How can a small protein hold on to a surface where oily and charged side chains lie side by side? This site on an AraC family transcriptional regulator mixes tryptophan, isoleucines and prolines with lysines and glutamates. A binder has to cover the former while leaving the latter either water or a polar partner.

Target sequence: MIKELEQFSIFGVSALTNAKFESDVKTSQIIPLWKNFHQILSTPSEIYSVYYDYKNTLDLENLEYKVCVGVKEKEKGEKVLIKEGKYMLFEDFGKPEIITPKLWQEIYKFFKNSNLQRKFETDFDFYTANKVQIYIGIKE

Starting minibinder, 69 residues: MKIKDFLSEETLKALVSEPVNGAWVYAATELYVKHKKGENKEIKPEDYKEVDENLDEFIDVLAEFQKKN

Predicted complex (target, then binder):
Amino acid sequence: MIKELEQFSIFGVSALTNAKFESDVKTSQIIPLWKNFHQILSTPSEIYSVYYDYKNTLDLENLEYKVCVGVKEKEKGEKVLIKEGKYMLFEDFGKPEIITPKLWQEIYKFFKNSNLQRKFETDFDFYTANKVQIYIGIKE
Amino acid sequence: MKIKDFLSEETLKALVSEPVNGAWVYAATELYVKHKKGENKEIKPEDYKEVDENLDEFIDVLAEFQKKN
């Protein structure tokens, strides 16, 4: 489903990573990022994970990007913008530790076989009590 | 019960798919610690030392799983 979003901000903690680091569980920067987030903020009911500042988007083996884990309400941490524009929404209900990896596999498969192109400005996960939503920025 | 037995093989495979699903590696460790504490127990600040210790073990489990698959 395509959604049109206005720009908004989240506030949280960020890390720089790349495709090589995230291909190996021992070098992942996203794992310790979530550890840091839980030490800084109490467990909020609505959590965003924003992927931004992409580099090398034409060479996915060398893809570089930042990740911010945060909340929409200003509390602690860095302000990160989710850019306005068109997004493809992928969502499901259930246990997020089960459905989130499945949604990302669906996303990778969808864009591999689609005429739609990723914009690579901002993409984000949105976690609520029993629902996961993943918004992928698209061109046009 | 070991942490690898807490999660299905399908979930383990998804967690180490490219790219690694780091958010849910950490969350799965929290759920495991919460499960060990019993029903209706919440993770408290003092529990994060145990979460960190189990995360280190889980990373080794996932690394081995990733190597085999």

The structures here, and every verdict on whether binding strengthens, weakens or holds, come from computation rather than experiment. Each step mutates the best design so far and is compared with it. Residues belong to the binder unless marked as the target's.

What does A27->K do at a second-helix position with no steady target contact? It is predicted to be tolerated, leaving binding about the same. The lysine finds no lasting partner either, and the starting design stays.

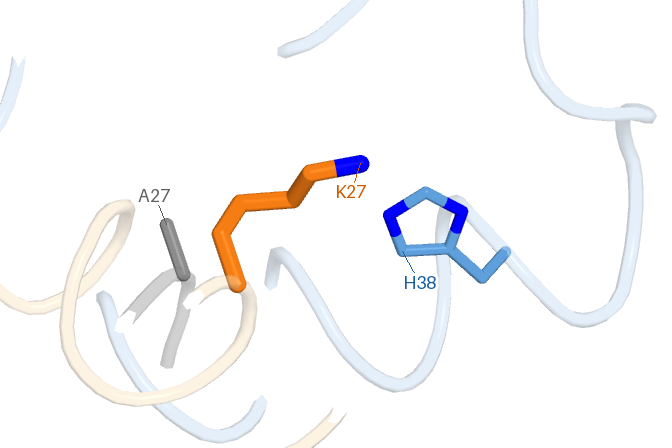
A27->K near target H38, with the old side chain gray, the new one orange and the target blue. In every panel, a dashed line is a polar contact in that particular model; some don't hold up in repeat predictions, and the text doesn't count them.

What about A27->K/Y48->R, where third-helix Y48 only brushes target H38? This pair is predicted to be advantageous, and both mutations are kept. R48 hydrogen-bonds to the side chain and backbone of target S42, while D52 gains a hydrogen bond to target Q39. Since the lysine alone changes little, the long, hydrogen-donating arginine probably makes the difference.

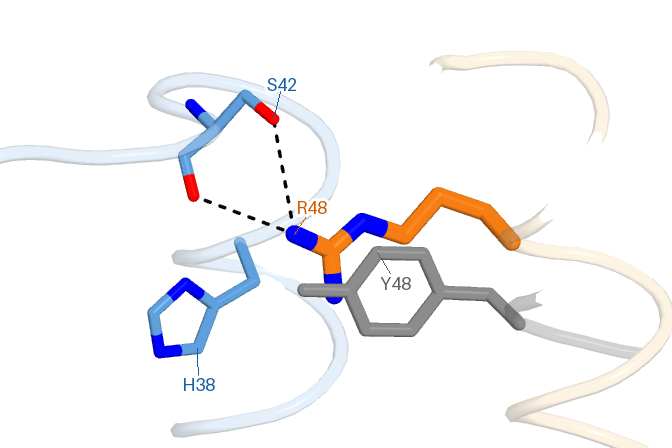
Y48->R with target H38 and S42.

G22 lies lightly against target I30, I31 and W34, so how does G22->S fare? The step is predicted to be damaging. Serine packs against both isoleucines and hydrogen-bonds to target S28, so contacts alone do not explain this. Perhaps the start of the second helix needs glycine's small size or backbone freedom.

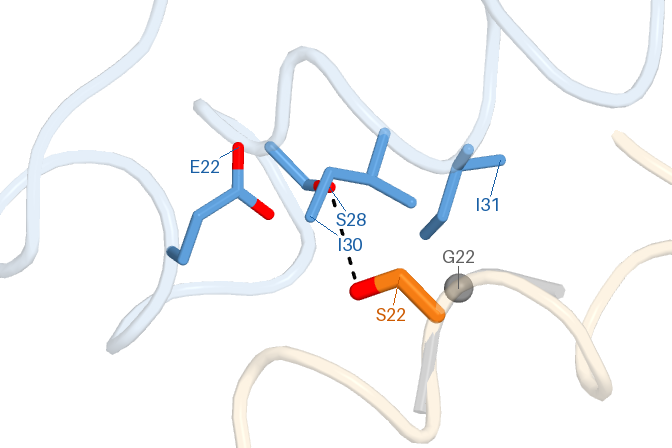
G22->S among target E22, S28, I30 and I31.

Loop residue N21 hydrogen-bonds to the backbone of target E97 and rests on target P101, while third-helix I59 meets target K26. What follows from N21->D/I59->F? It is predicted to be severely damaging, and no reliable binding arrangement emerges. Aspartate cannot donate asparagine's side-chain hydrogen bond, though the bulkier phenylalanine may share the blame.

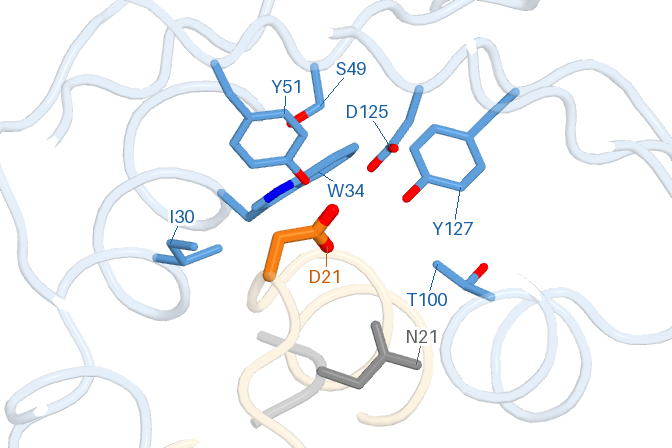
N21->D, laid onto the earlier design's pose, with target W34, T100, D125 and Y127.

Does A23->L/L62->M help or hurt, given that A23 touches target W34 and L62 touches target V25? The combination is predicted to be damaging. M62 keeps its partner and L23 adds target Y127, but V20 loses its backbone hydrogen bond to target E22 and its packing on target D24 and V25. The larger leucine may displace the neighbouring loop, although neither mutation is tested alone.

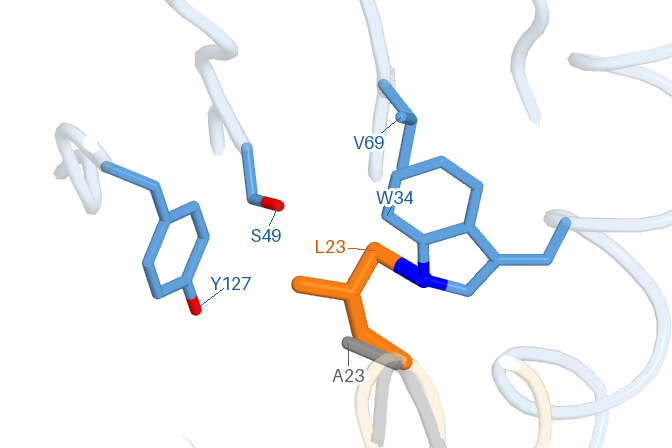
A23->L with target W34, S49, V69 and Y127.

And if that same alanine beside target W34 undergoes A23->P? Proline is predicted to be advantageous and is carried forward. It lies against target I30 and W34, while V20 adds packing on target E22 and S23. Proline often suits a helix's first turn, and its compact ring plausibly stiffens this junction while covering nonpolar surface.

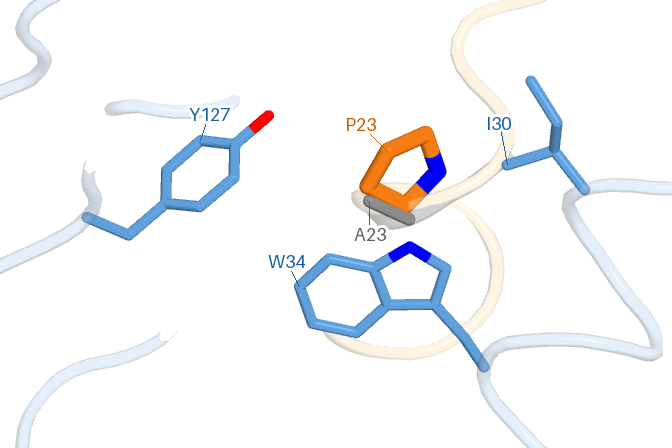
A23->P with target I30, W34 and Y127.

Next door, W24 covers target P96, E97 and Y127. What happens when W24->G removes that side chain? The removal is predicted to be advantageous, and glycine joins the best design so far. G24 itself hardly reaches the target, but L15 now meets target E97, P23 meets target Y127, and N21 hydrogen-bonds to the backbone of target P96. The tryptophan may have been propping its neighbours away from the surface.

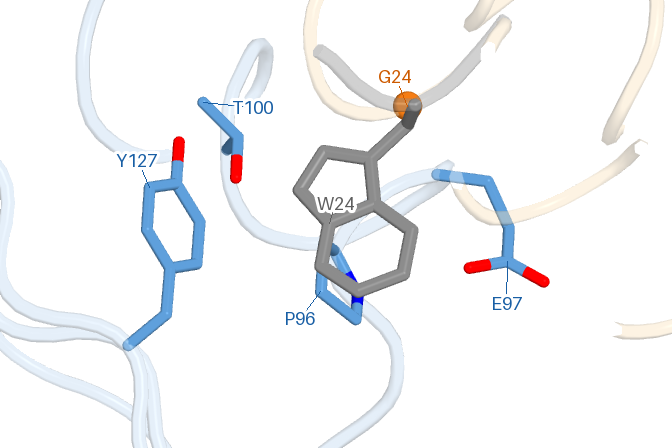
W24->G with target P96, E97, T100 and Y127.

R48 hydrogen-bonds to target H38 and S42, and D52 to target Q39 while touching target K35. Where does R48->S/D52->Y lead? It is predicted to be strongly damaging. Serine only grazes target H38, and tyrosine lies on target K35 and Q39 without the hydrogen bond. Packing seems a poor substitute for this polar network.

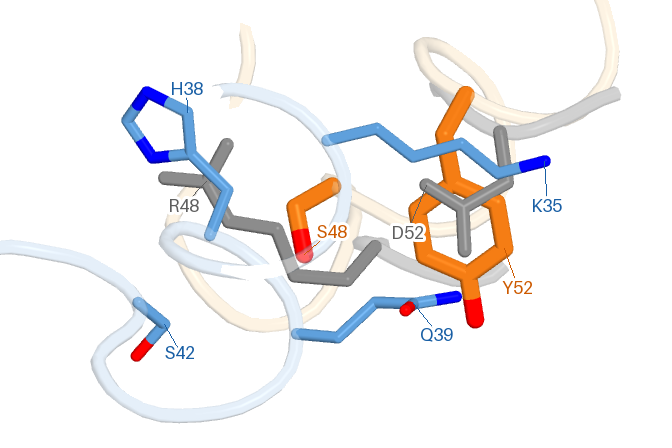
R48->S/D52->Y with target K35, H38, Q39 and S42.

By now K27 lies along target W34, P96 and Y127, and P23 against target I30, W34 and Y127. How does P23->Y/K27->V compare? This step is predicted to be highly damaging. Y23 trades target I30 for target P96, while V27 merely skims target E97. Valine probably lacks the reach of lysine's hydrocarbon stem, and tyrosine gives up proline's backbone restraint.

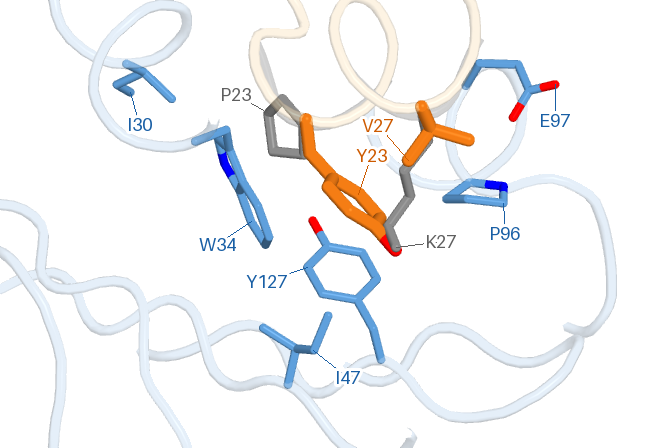
P23->Y/K27->V with target I30, W34, P96, E97 and Y127.

What of P19->L/G22->Y, where the loop proline contacts target E22 and Y108 and the glycine grazes target I30 and I31? Together they are predicted to be severely damaging. With no dependable pose to inspect, crowding at position 22 and a loosened loop are both only possibilities.

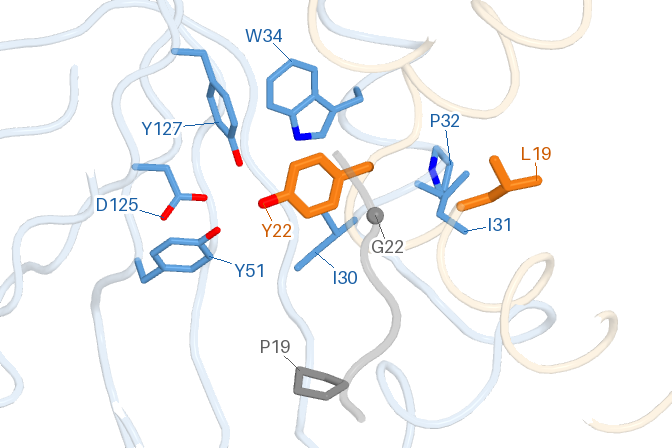
P19->L/G22->Y, laid onto the earlier design's pose, with target I30, I31, W34 and Y127.

Loop residue S17 just reaches target P101, and G22 still faces the target isoleucines. What does S17->W/G22->L bring? The pair is predicted to be very damaging. W17 finds target Q105 and Y108, and L22 finds target W104, but V20 loses its backbone pairing with target E22. The added bulk apparently makes new contacts at the cost of unseating the loop.

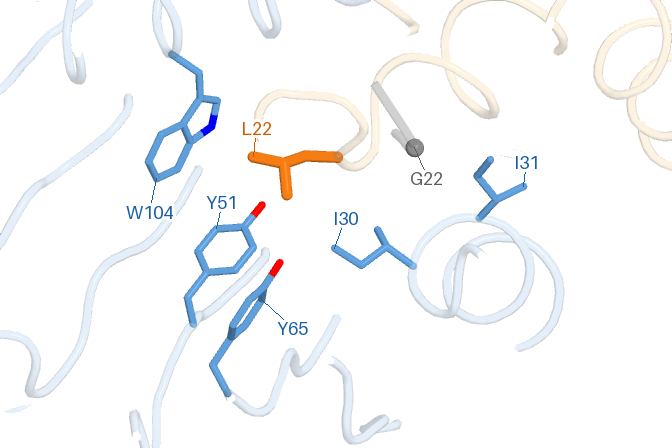
G22->L with target I30, I31 and W104.

N21 now hydrogen-bonds to the backbone of target P96 and E97, close to where P23 meets target I30, W34 and Y127. How is N21->D/P23->H received? It is predicted to be damaging. D21 retains only its packing on target P101, and H23 exchanges target I30 for target P96. Either the missing hydrogen-bond donor or the missing proline could be responsible.

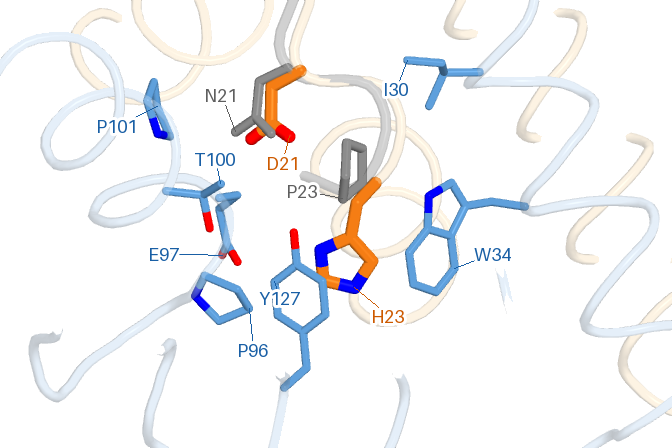
N21->D/P23->H with target I30, W34, P96, E97, P101 and Y127.

What if N21->E/R48->Q changes both that link to the target backbone and the arginine on target H38 and S42? The result is predicted to be strongly damaging, with no trustworthy complex. Glutamate may sit poorly near acidic target E97, and glutamine lacks arginine's reach, so both sites could suffer.

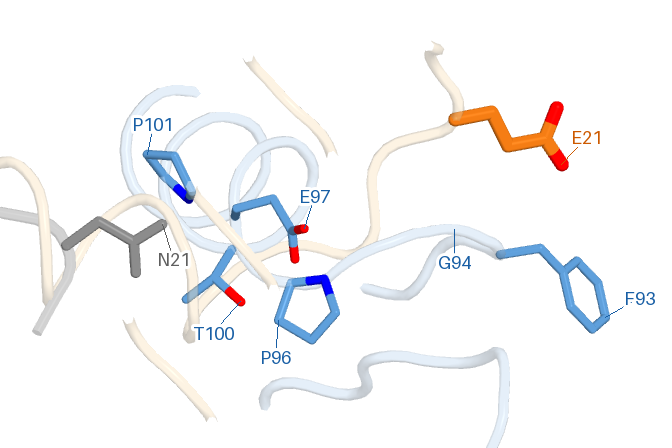
N21->E, laid onto the earlier design's pose, with target P96, E97, T100 and P101.

How does P19->I/R48->L play out, with the proline on target E22 and Y108 and the arginine on target H38 and S42? It is predicted to be heavily damaging. I19 scarcely reaches its partners, L48 keeps the packing without the hydrogen bonds, and N21 loses its bonds to the target backbone. Hydrophobicity seems unable to replace loop shape and polar pairing.

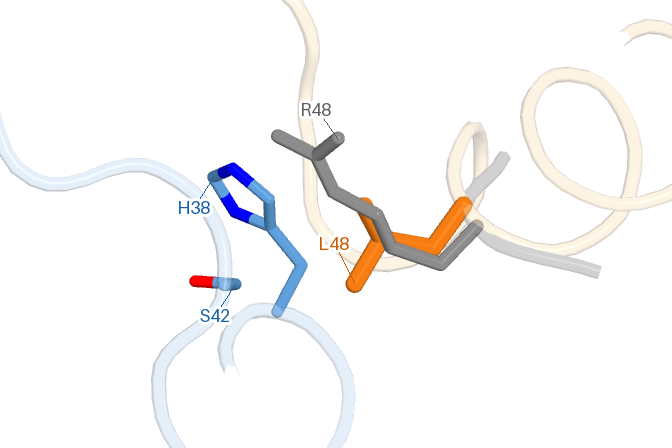
R48->L with target H38 and S42.

Further along the second helix, L31 has only glancing contact with target K95 and E97. Does L31->Q matter? This single mutation is predicted to be severely damaging, leaving no convincing pose. Such faint contacts do not explain so large an effect.

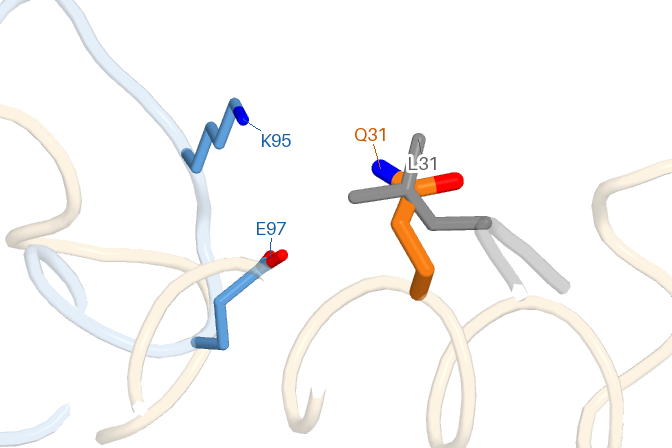
L31->Q, laid onto the earlier design's pose, with target K95 and E97.

Y26 rests on target W34, K35 and H38, and E30 brushes that histidine. What comes of Y26->D/E30->S? The step is predicted to be highly damaging, and the binder's placement becomes uncertain. Replacing a broad aromatic face with a small charge is the likelier cause, though the mutations are not separated.

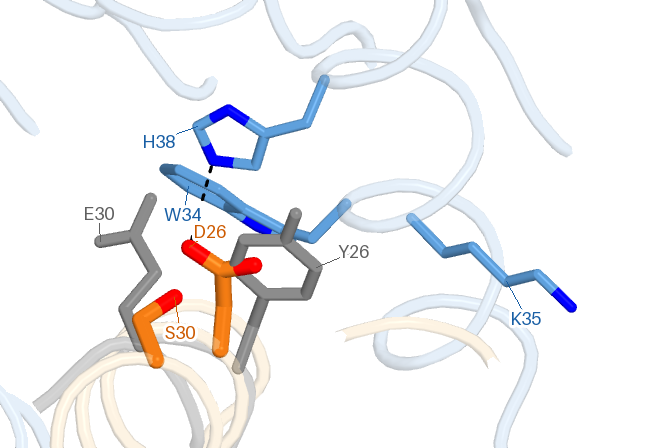
Y26->D/E30->S with target W34, K35 and H38.

What does L31->Q/K41->Y do, combining the leucine near target K95 and E97 with a loop lysine that has no steady target contact? This pair is predicted to be advantageous, and both mutations are kept. Q31 only grazes target E97, Y41 finds no lasting target partner, and I59 gains packing on target K26. Since Q31 alone fares so badly, the tyrosine appears to compensate, perhaps within the binder's own fold, but the contacts do not show how.

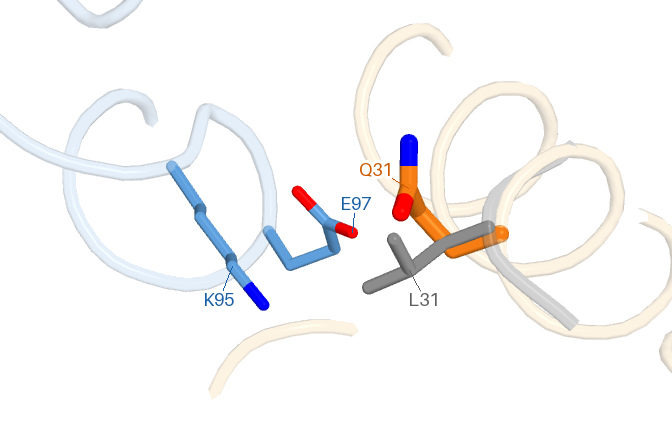
L31->Q with target K95 and E97.

The best design overall carries A23->P/W24->G/A27->K/L31->Q/K41->Y/Y48->R. It is predicted to bind far better than the start, with a confidently modelled interface.

Final sequence: MKIKDFLSEETLKALVSEPVNGPGVYKATEQYVKHKKGENYEIKPEDRKEVDENLDEFIDVLAEFQKKN

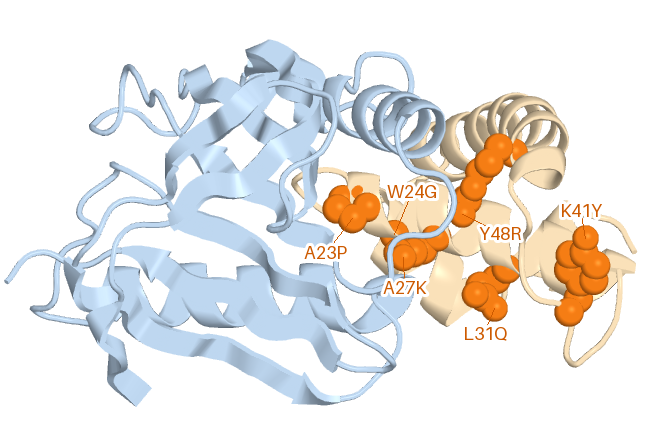
The final complex, with the target pale blue, the binder pale orange and side chains that differ from the start as orange spheres.

What, then, does this target want? The predictions favor a closely seated loop, with P19 against target Y108, V20 pairing backbones with target E22, and a neutral donor, N21, at the backbone of target P96 and E97. They favor compact G22, P23 and G24 next, followed by aromatic Y26 and long K27 around target W34. On the third helix they favor hydrogen-bonding R48 and D52 at target S42 and Q39, while L55, I59 and L62 cover target I31 and V25, and D60 pairs with target K26.

The designs they disfavor add a side chain at 22, bulk at 23 or 24, or an acid at 21 or 26, or give up P19 or R48, although much of that evidence comes from paired mutations. Glutamine at 31 is favored only alongside Y41.